The target is a ferredoxin from Oscillibacter, or possibly one domain of it, and the binder is an antibody Fv. The site is a cysteine- and glycine-rich loop together with the helices, strands and loops around it.

Target sequence: MRHTSLAAPFLWDGANFFQNRRNAMNATVNESCIGCGLCAGNCPEVFSMGDDGFAHGGEVPDGMLDAAQSARDECPVSAISIG

Starting Fv: VH: EVQLVQSGAEVKKPGASVKVSCKASGYSSRILYVYWVRQAPGQGLEWIGEIIAPLGIANFNEKFKSRATLTVDTSTSTAYLELSSLRSEDTAVYYCARDSASGYWGQGTLVTVSS VL: DIQMTQSPSSLSASVGDRVTITCKASQNIRYNLAWFQQKPGKAPKGLIYSASSLQSGVPSRFSGSGSGTDFTLTISSLQPEDFATYYCQQYYLSSTTFGQGTKVEIK

Folding the sequences together gives this model.
Amino acid sequence: MRHTSLAAPFLWDGANFFQNRRNAMNATVNESCIGCGLCAGNCPEVFSMGDDGFAHGGEVPDGMLDAAQSARDECPVSAISIG
Amino acid sequence: EVQLVQSGAEVKKPGASVKVSCKASGYSSRILYVYWVRQAPGQGLEWIGEIIAPLGIANFNEKFKSRATLTVDTSTSTAYLELSSLRSEDTAVYYCARDSASGYWGQGTLVTVSS
Amino acid sequence: DIQMTQSPSSLSASVGDRVTITCKASQNIRYNLAWFQQKPGKAPKGLIYSASSLQSGVPSRFSGSGSGTDFTLTISSLQPEDFATYYCQQYYLSSTTFGQGTKVEIK
């Protein structure tokens, strides 16, 4: 049986553990969304508009937290949570 | 899919009012956010205002603020634009649009203001 | 008020040409910019939102780019059905403004 590098599995697990702890910032858009599109224009790296006409969030990349928080704060119906 | 169907053409005299309707139809036809745009003959697009139905809040282009009223009737899934004190310069096609990101627009309503 | 300056006001091009239309905002609007196509007698049709996101059902020959104040709509290979007037729209905060439009004529 061909064995993959053990350092990579442990490093991946350890790196994922620390990265998940620090990068476990996700943006969610709740049912209050009105489909205005502001967040997708303020922070397209995190927010996009679906075919349903509403915004959807995702993982907040490194360096994008301030932009994602600004998009949250500018949502006219306060539909965005980051955590 | 959502379709926006607007009321028919109107002919008005100066000083009158007009009320244009915009009915959302199709599956999942709730109206939450609508904006209104007009286009005078041979001219570009001019924003009139928007309504955020859940909050009951409307925002207007300052040009129209004193004469325009935006409402939504959630029971009929219909948005309304009322424009008062009409002038010949108000002759235009009036459009409703659901939101900028989805690109859904009504078919337009021609309002003609003539003496 | 955020002013949107669109250029050129009109252009003529042949089928297959690459067409570029620009839109400049009077202040930073991030990516809150949309592009619309309008054919005579018809309502506008959305092409691009958030500066570069292609609307569903829009041909891949259309693309948008830019951020902040300078934005571009590109048609990589112009088709006969692309004869229309194109508008940019800013929707930053609780206001919106349209560019004056660019009429694209097919030779």

All structures and outcomes here are computed, with each mutation judged by comparing predicted interfaces rather than by experiment. Antibody residues are marked HC (heavy chain) or LC (light chain) and numbered sequentially along each chain; unmarked residues belong to the target. At the outset, the HC surrounds Ile34 and reaches Phe54 and Val77, while the LC lies along Gly37 to Pro44 and meets Met49. Each mutant is made from, and compared with, the template, meaning the best design so far.

The first mutant combines HC Leu32 to Trp in CDR-H1 with LC Tyr91 to Asn in CDR-L3, and the pair is predicted to be harmless. The leucine rests against Ile34 and Phe54, whereas the tryptophan only grazes Glu31, Cys33 and Ile34. The asparagine trades packing on Gly37 for a hydrogen bond to the Cys36 backbone. Losses and gains may cancel, and the template stays.

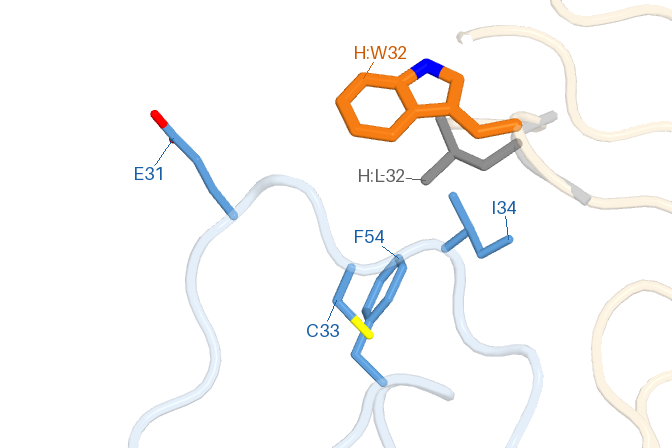
HC Leu32 to Trp, with the old side chain gray, the new one orange, and target residues Glu31, Cys33, Ile34 and Phe54 blue. The close-ups each come from a single predicted structure, whose polar contacts are dashed; the text follows the consensus of the predictions, so the two can differ.

HC Arg98 to His, in CDR-H3, is predicted to be harmful. The arginine only brushes Asp52 and Phe54, and the histidine makes no lasting contact, although HC Ser100 gains a hydrogen bond to the Cys36 backbone. So light a contact hardly explains the cost; perhaps the arginine's charge matters near Asp52.

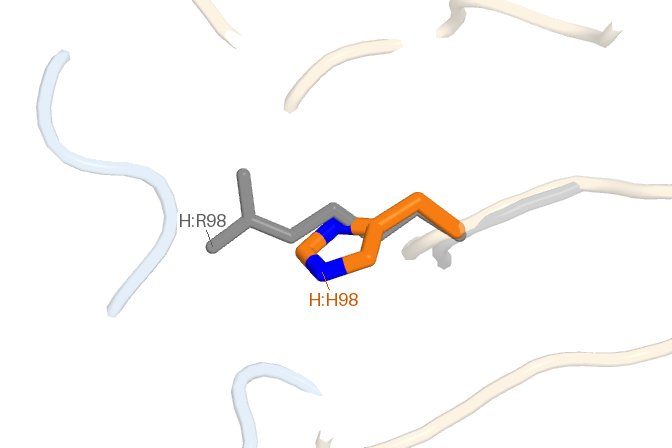
HC Arg98 to His, with the old binder laid onto the new pose and no target residue near enough to draw.

With HC Tyr33 to Asp and LC Tyr49 to Glu, predicted binding is far weaker. The HC tyrosine covers Ile34 and Cys36, and the LC tyrosine, a framework residue, lies against Met49 and hydrogen-bonds to its backbone. The mutant cannot be placed reliably on the target. Carboxylates are probably poor substitutes on these nonpolar patches, though either could be responsible.

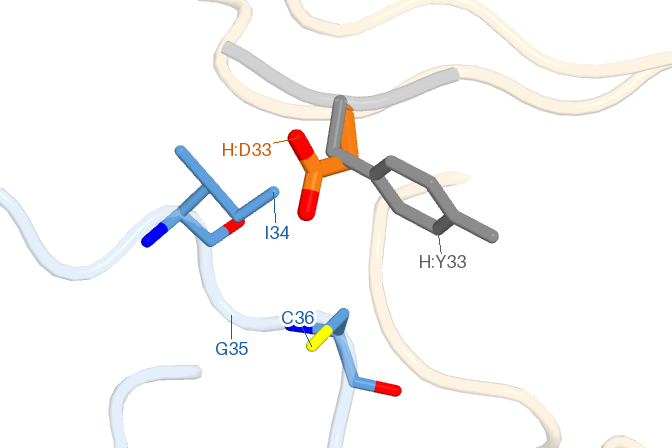
HC Tyr33 to Asp beside Ile34, Gly35 and Cys36, with the mutant laid onto the earlier pose.

HC Arg98 to Thr together with LC Tyr31 to Arg is predicted to be very harmful. Again there is no dependable binding pose. Besides the arginine near Asp52, the mutant gives up a CDR-L1 tyrosine that fits against Gly41 and Pro44, a surface likely to suit a flat ring better than a flexible, charged chain.

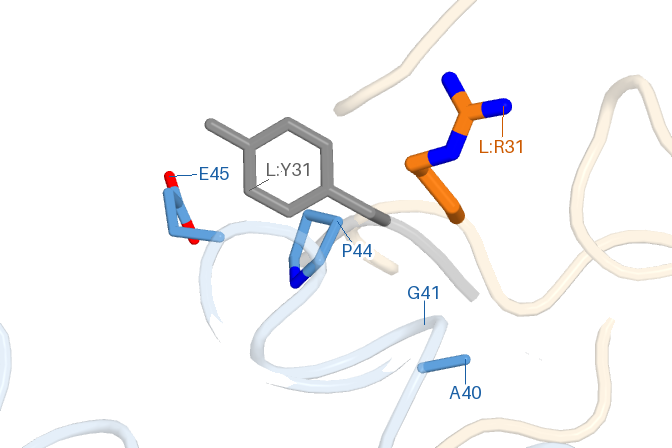
LC Tyr31 to Arg near Ala40, Gly41, Pro44 and Glu45.

Changing HC Leu32 to Pro and HC Asp99 to Gly makes predicted binding stronger. Proline keeps the contacts with Ile34 and Phe54 and may stiffen CDR-H1. Glycine only skims Gly35, where the aspartate sat, but removes a negative charge facing an acidic protein. HC Arg30 and HC Arg98 now settle against Phe54, while HC Ala101 leaves Met49. The credit cannot be divided, and both mutations enter the template.

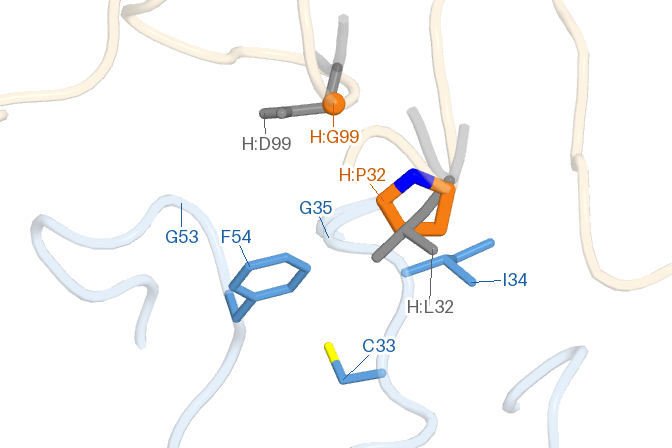
HC Leu32 to Pro and HC Asp99 to Gly, with Cys33, Ile34, Gly35, Gly53 and Phe54.

HC Ala101 to Pro, in CDR-H3, is predicted to be harmless. The alanine has no persistent contact in this template, and the proline only just reaches Cys36 and Gly37. With so little changed, the alanine stays.

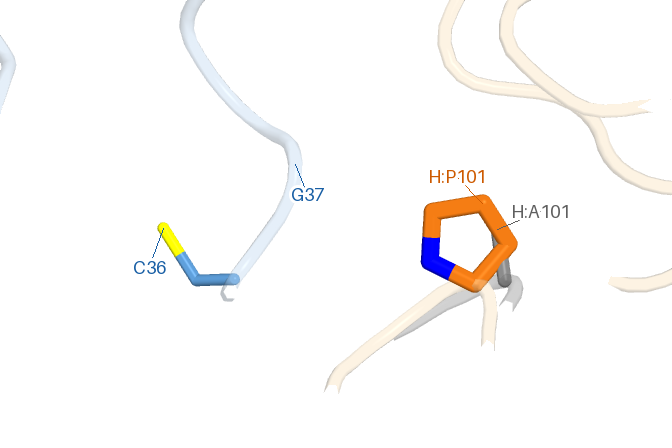
HC Ala101 to Pro next to Cys36 and Gly37.

LC Arg30 to Lys with LC Ser53 to Lys is predicted to be helpful. LC Lys30 preserves the arginine's packing on Asn42 and salt bridge with Glu74, though not its hydrogen bond to Asn42. In CDR-L2, where the serine made no regular contact, LC Lys53 lies along Pro44 and hydrogen-bonds to the backbone of Pro44 and Phe47. That added reach is the likelier source of the gain, but it is not tested alone. Both lysines are carried forward.

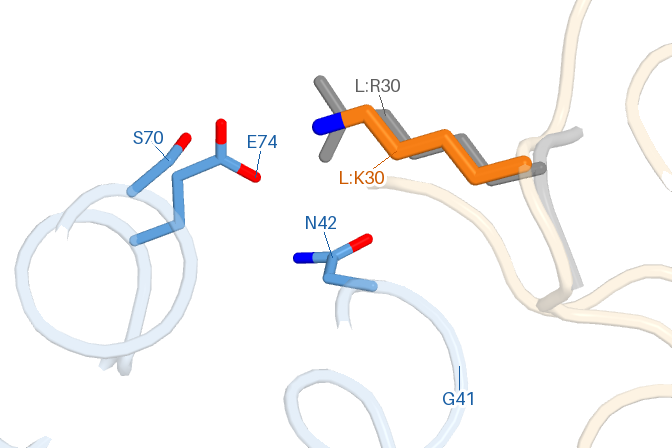
LC Arg30 to Lys, with Gly41, Asn42, Ser70 and Glu74.

Predicted binding is about unchanged by HC Arg98 to Ser plus HC Gly99 to Ser. The arginine's hydrogen bond to the Asp52 backbone and its packing on Phe54 disappear, while HC Ser99 bonds to the Gly35 backbone and contacts Cys36. HC Arg30 also picks up the Glu31 backbone, and HC Ala101 meets Gly37. These gains may offset the missing arginine, and the template stands.

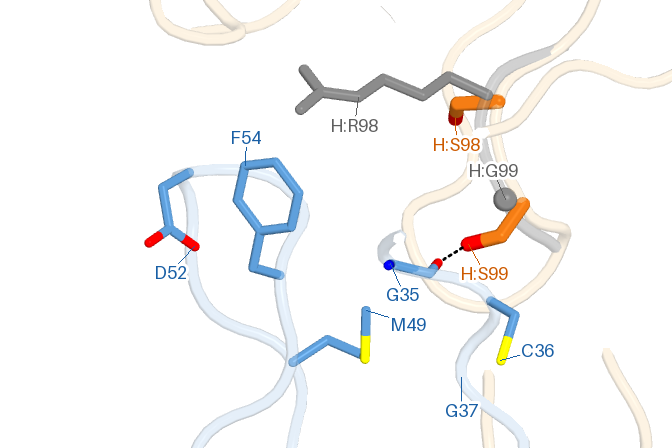
HC Gly99 to Ser and HC Arg98 to Ser among Gly35, Cys36, Gly37, Met49, Asp52 and Phe54.

HC Pro32 to Leu and LC Lys53 to Ser, both returns to starting residues, give weaker predicted binding. Leucine touches Ile34 and Phe54 as proline does, but serine loses the hold on Pro44 and Phe47. This points toward the lysine without excluding a conformational role for the proline.

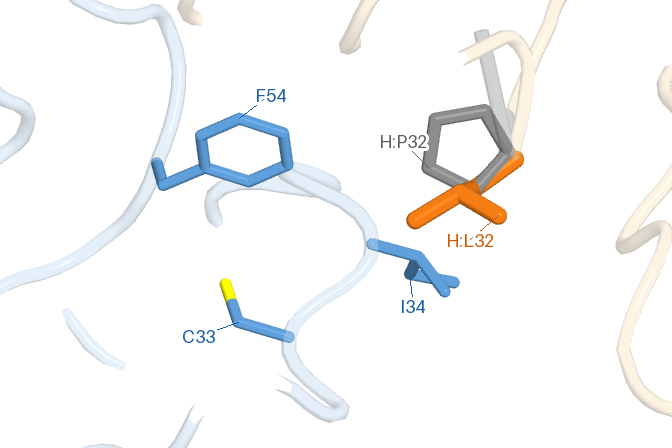
HC Pro32 to Leu against Cys33, Ile34 and Phe54.

On its own, LC Lys30 to Leu is predicted to be harmless. Leucine still leans on Asn42, but the Glu74 salt bridge goes, as does a contact between HC Tyr27 and Asp52. The charge pair seems dispensable here, though the template keeps its lysine.

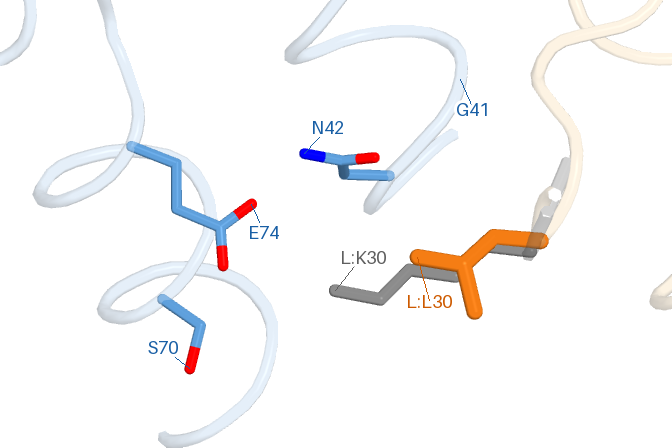
LC Lys30 to Leu, with Gly41, Asn42, Ser70 and Glu74.

For HC Pro32 to Val with LC Tyr49 to Phe, predicted binding is weaker. Valine holds Ile34 but not Phe54, which HC Arg98 also releases. Phenylalanine stays on Met49 but loses Ser48 and, lacking a hydroxyl, the hydrogen bond to the Met49 backbone. Either mutation could account for the decline.

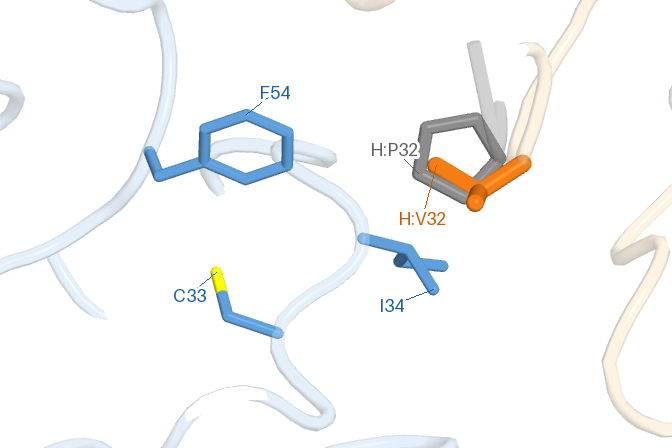
HC Pro32 to Val beside Cys33, Ile34 and Phe54.

LC Asn32 to Ile, in CDR-L1, is predicted to be helpful. The asparagine hydrogen-bonds to Asn42 and the Gly41 backbone; isoleucine gives up those bonds, stays against Gly41 and adds Leu38. Nearby, LC Leu93 now contacts Leu38 and Pro76, and LC Lys30 hydrogen-bonds to Asn42. A hydrophobic cluster around Leu38 appears to be worth more than the polar contacts it replaces, and the isoleucine joins the template.

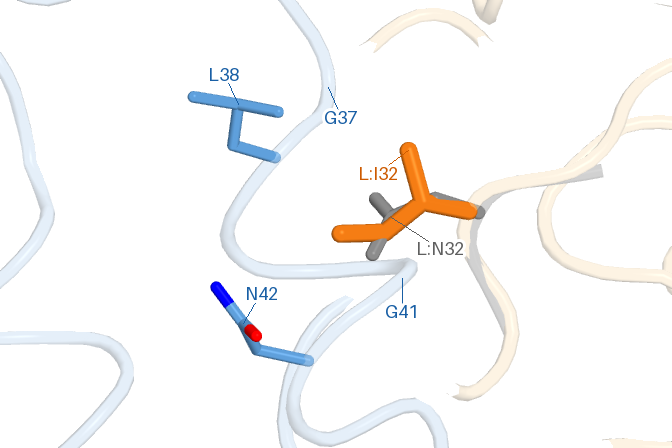
LC Asn32 to Ile, with Gly37, Leu38, Gly41 and Asn42.

Pairing HC Leu55 to Phe with LC Leu93 to Ile is predicted to be harmful. The phenylalanine keeps CDR-H2 on Val77, but neighboring HC Pro54 comes off Ile34, perhaps displaced by the larger ring. The isoleucine retains Leu38 and exchanges Pro76 for Cys36. Either shift may loosen the fit.

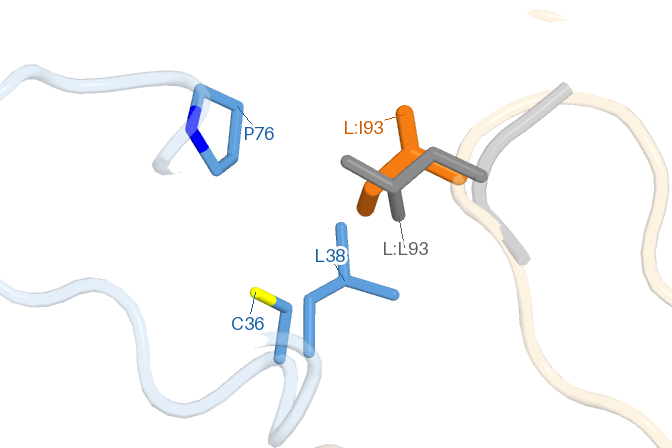
LC Leu93 to Ile among Cys36, Leu38 and Pro76.

After LC Tyr91 to Val, predicted binding is much weaker. The tyrosine lies over Gly37, while valine makes no sustained contact, and LC Tyr92 takes the place of LC Leu93 on Leu38. Asparagine was tolerated here in an earlier double mutant, where it bonded to the Cys36 backbone, so the need may be for contact with this loop rather than for a ring as such.

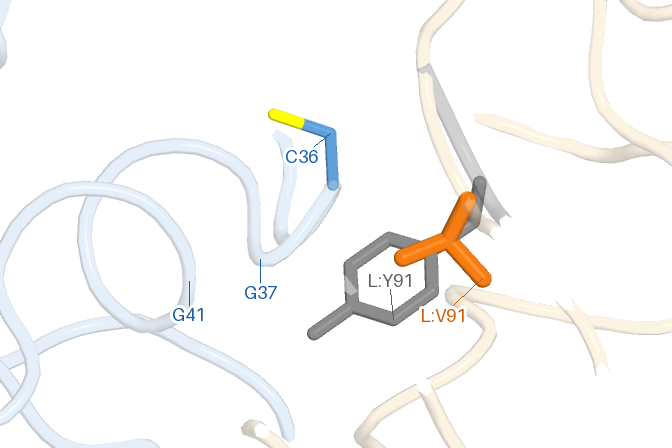
LC Tyr91 to Val near Cys36, Gly37 and Gly41.

HC Leu55 to Tyr combined with LC Lys30 to Ser is predicted to be very harmful. Tyrosine remains on Val77, but HC Pro54 leaves Ile34, as it did with phenylalanine. Serine finds the Gly41 backbone and loses both Asn42 and Glu74. Since leucine could replace this lysine earlier, lost packing may matter more than lost charge, although the HC mutation clouds the comparison.

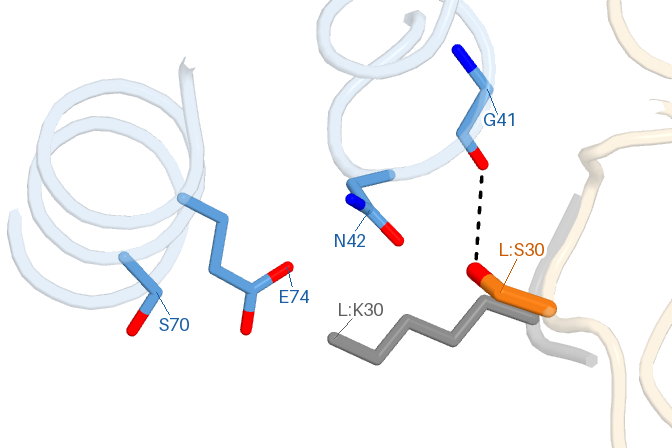
LC Lys30 to Ser, with Gly41, Asn42, Ser70 and Glu74.

HC Tyr33 to Asn leaves predicted binding far weaker. Asparagine still touches Ile34 and Cys36 and even adds a main-chain hydrogen bond with Ile34. However, HC Pro32 loses Ile34 and Phe54, and LC Leu93 loses Leu38. The tyrosine ring probably supports the seating of the surrounding loops as well as making its own contacts.

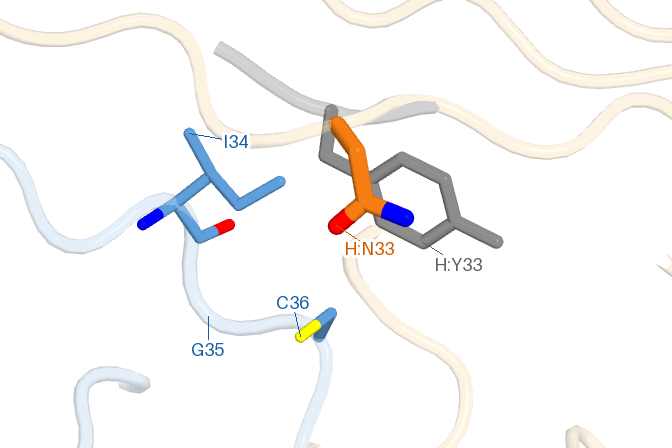
HC Tyr33 to Asn against Ile34, Gly35 and Cys36.

The best design is the template carrying HC Leu32 to Pro, HC Asp99 to Gly, LC Arg30 to Lys, LC Asn32 to Ile and LC Ser53 to Lys. Its predicted binding is far stronger than that of the starting Fv, and its interface is modelled with confidence.

Final Fv: VH: EVQLVQSGAEVKKPGASVKVSCKASGYSSRIPYVYWVRQAPGQGLEWIGEIIAPLGIANFNEKFKSRATLTVDTSTSTAYLELSSLRSEDTAVYYCARGSASGYWGQGTLVTVSS VL: DIQMTQSPSSLSASVGDRVTITCKASQNIKYILAWFQQKPGKAPKGLIYSASKLQSGVPSRFSGSGSGTDFTLTISSLQPEDFATYYCQQYYLSSTTFGQGTKVEIK

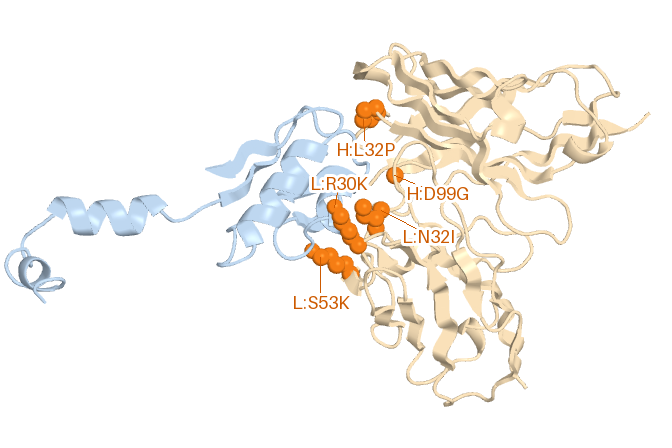
The final complex, with the target pale blue, the binder pale orange and the side chains that differ from the start as orange spheres.

Against this target, the predictions favor close nonpolar packing backed by hydrogen bonds to exposed backbone. Ile34 is best enclosed by HC Pro32, HC Tyr33, HC Ile52 and HC Pro54, with HC Leu55 on Val77. Leu38 favors aliphatic partners, LC Ile32 and LC Leu93, and LC Tyr91 covers Gly37. The stretch from Gly41 to Met49 suits LC Tyr31, LC Tyr49 with its hydroxyl, and the long reach of LC Lys53. LC position 30 seems to need enough side chain to lie on Asn42 more than it needs a charge. The predictions argue against small polar residues at HC position 33, valine at LC position 91 and histidine at HC position 98. Less certainly, because they come only in pairs, they also disfavor aromatics at HC position 55 and charged replacements for LC Tyr31 or LC Tyr49.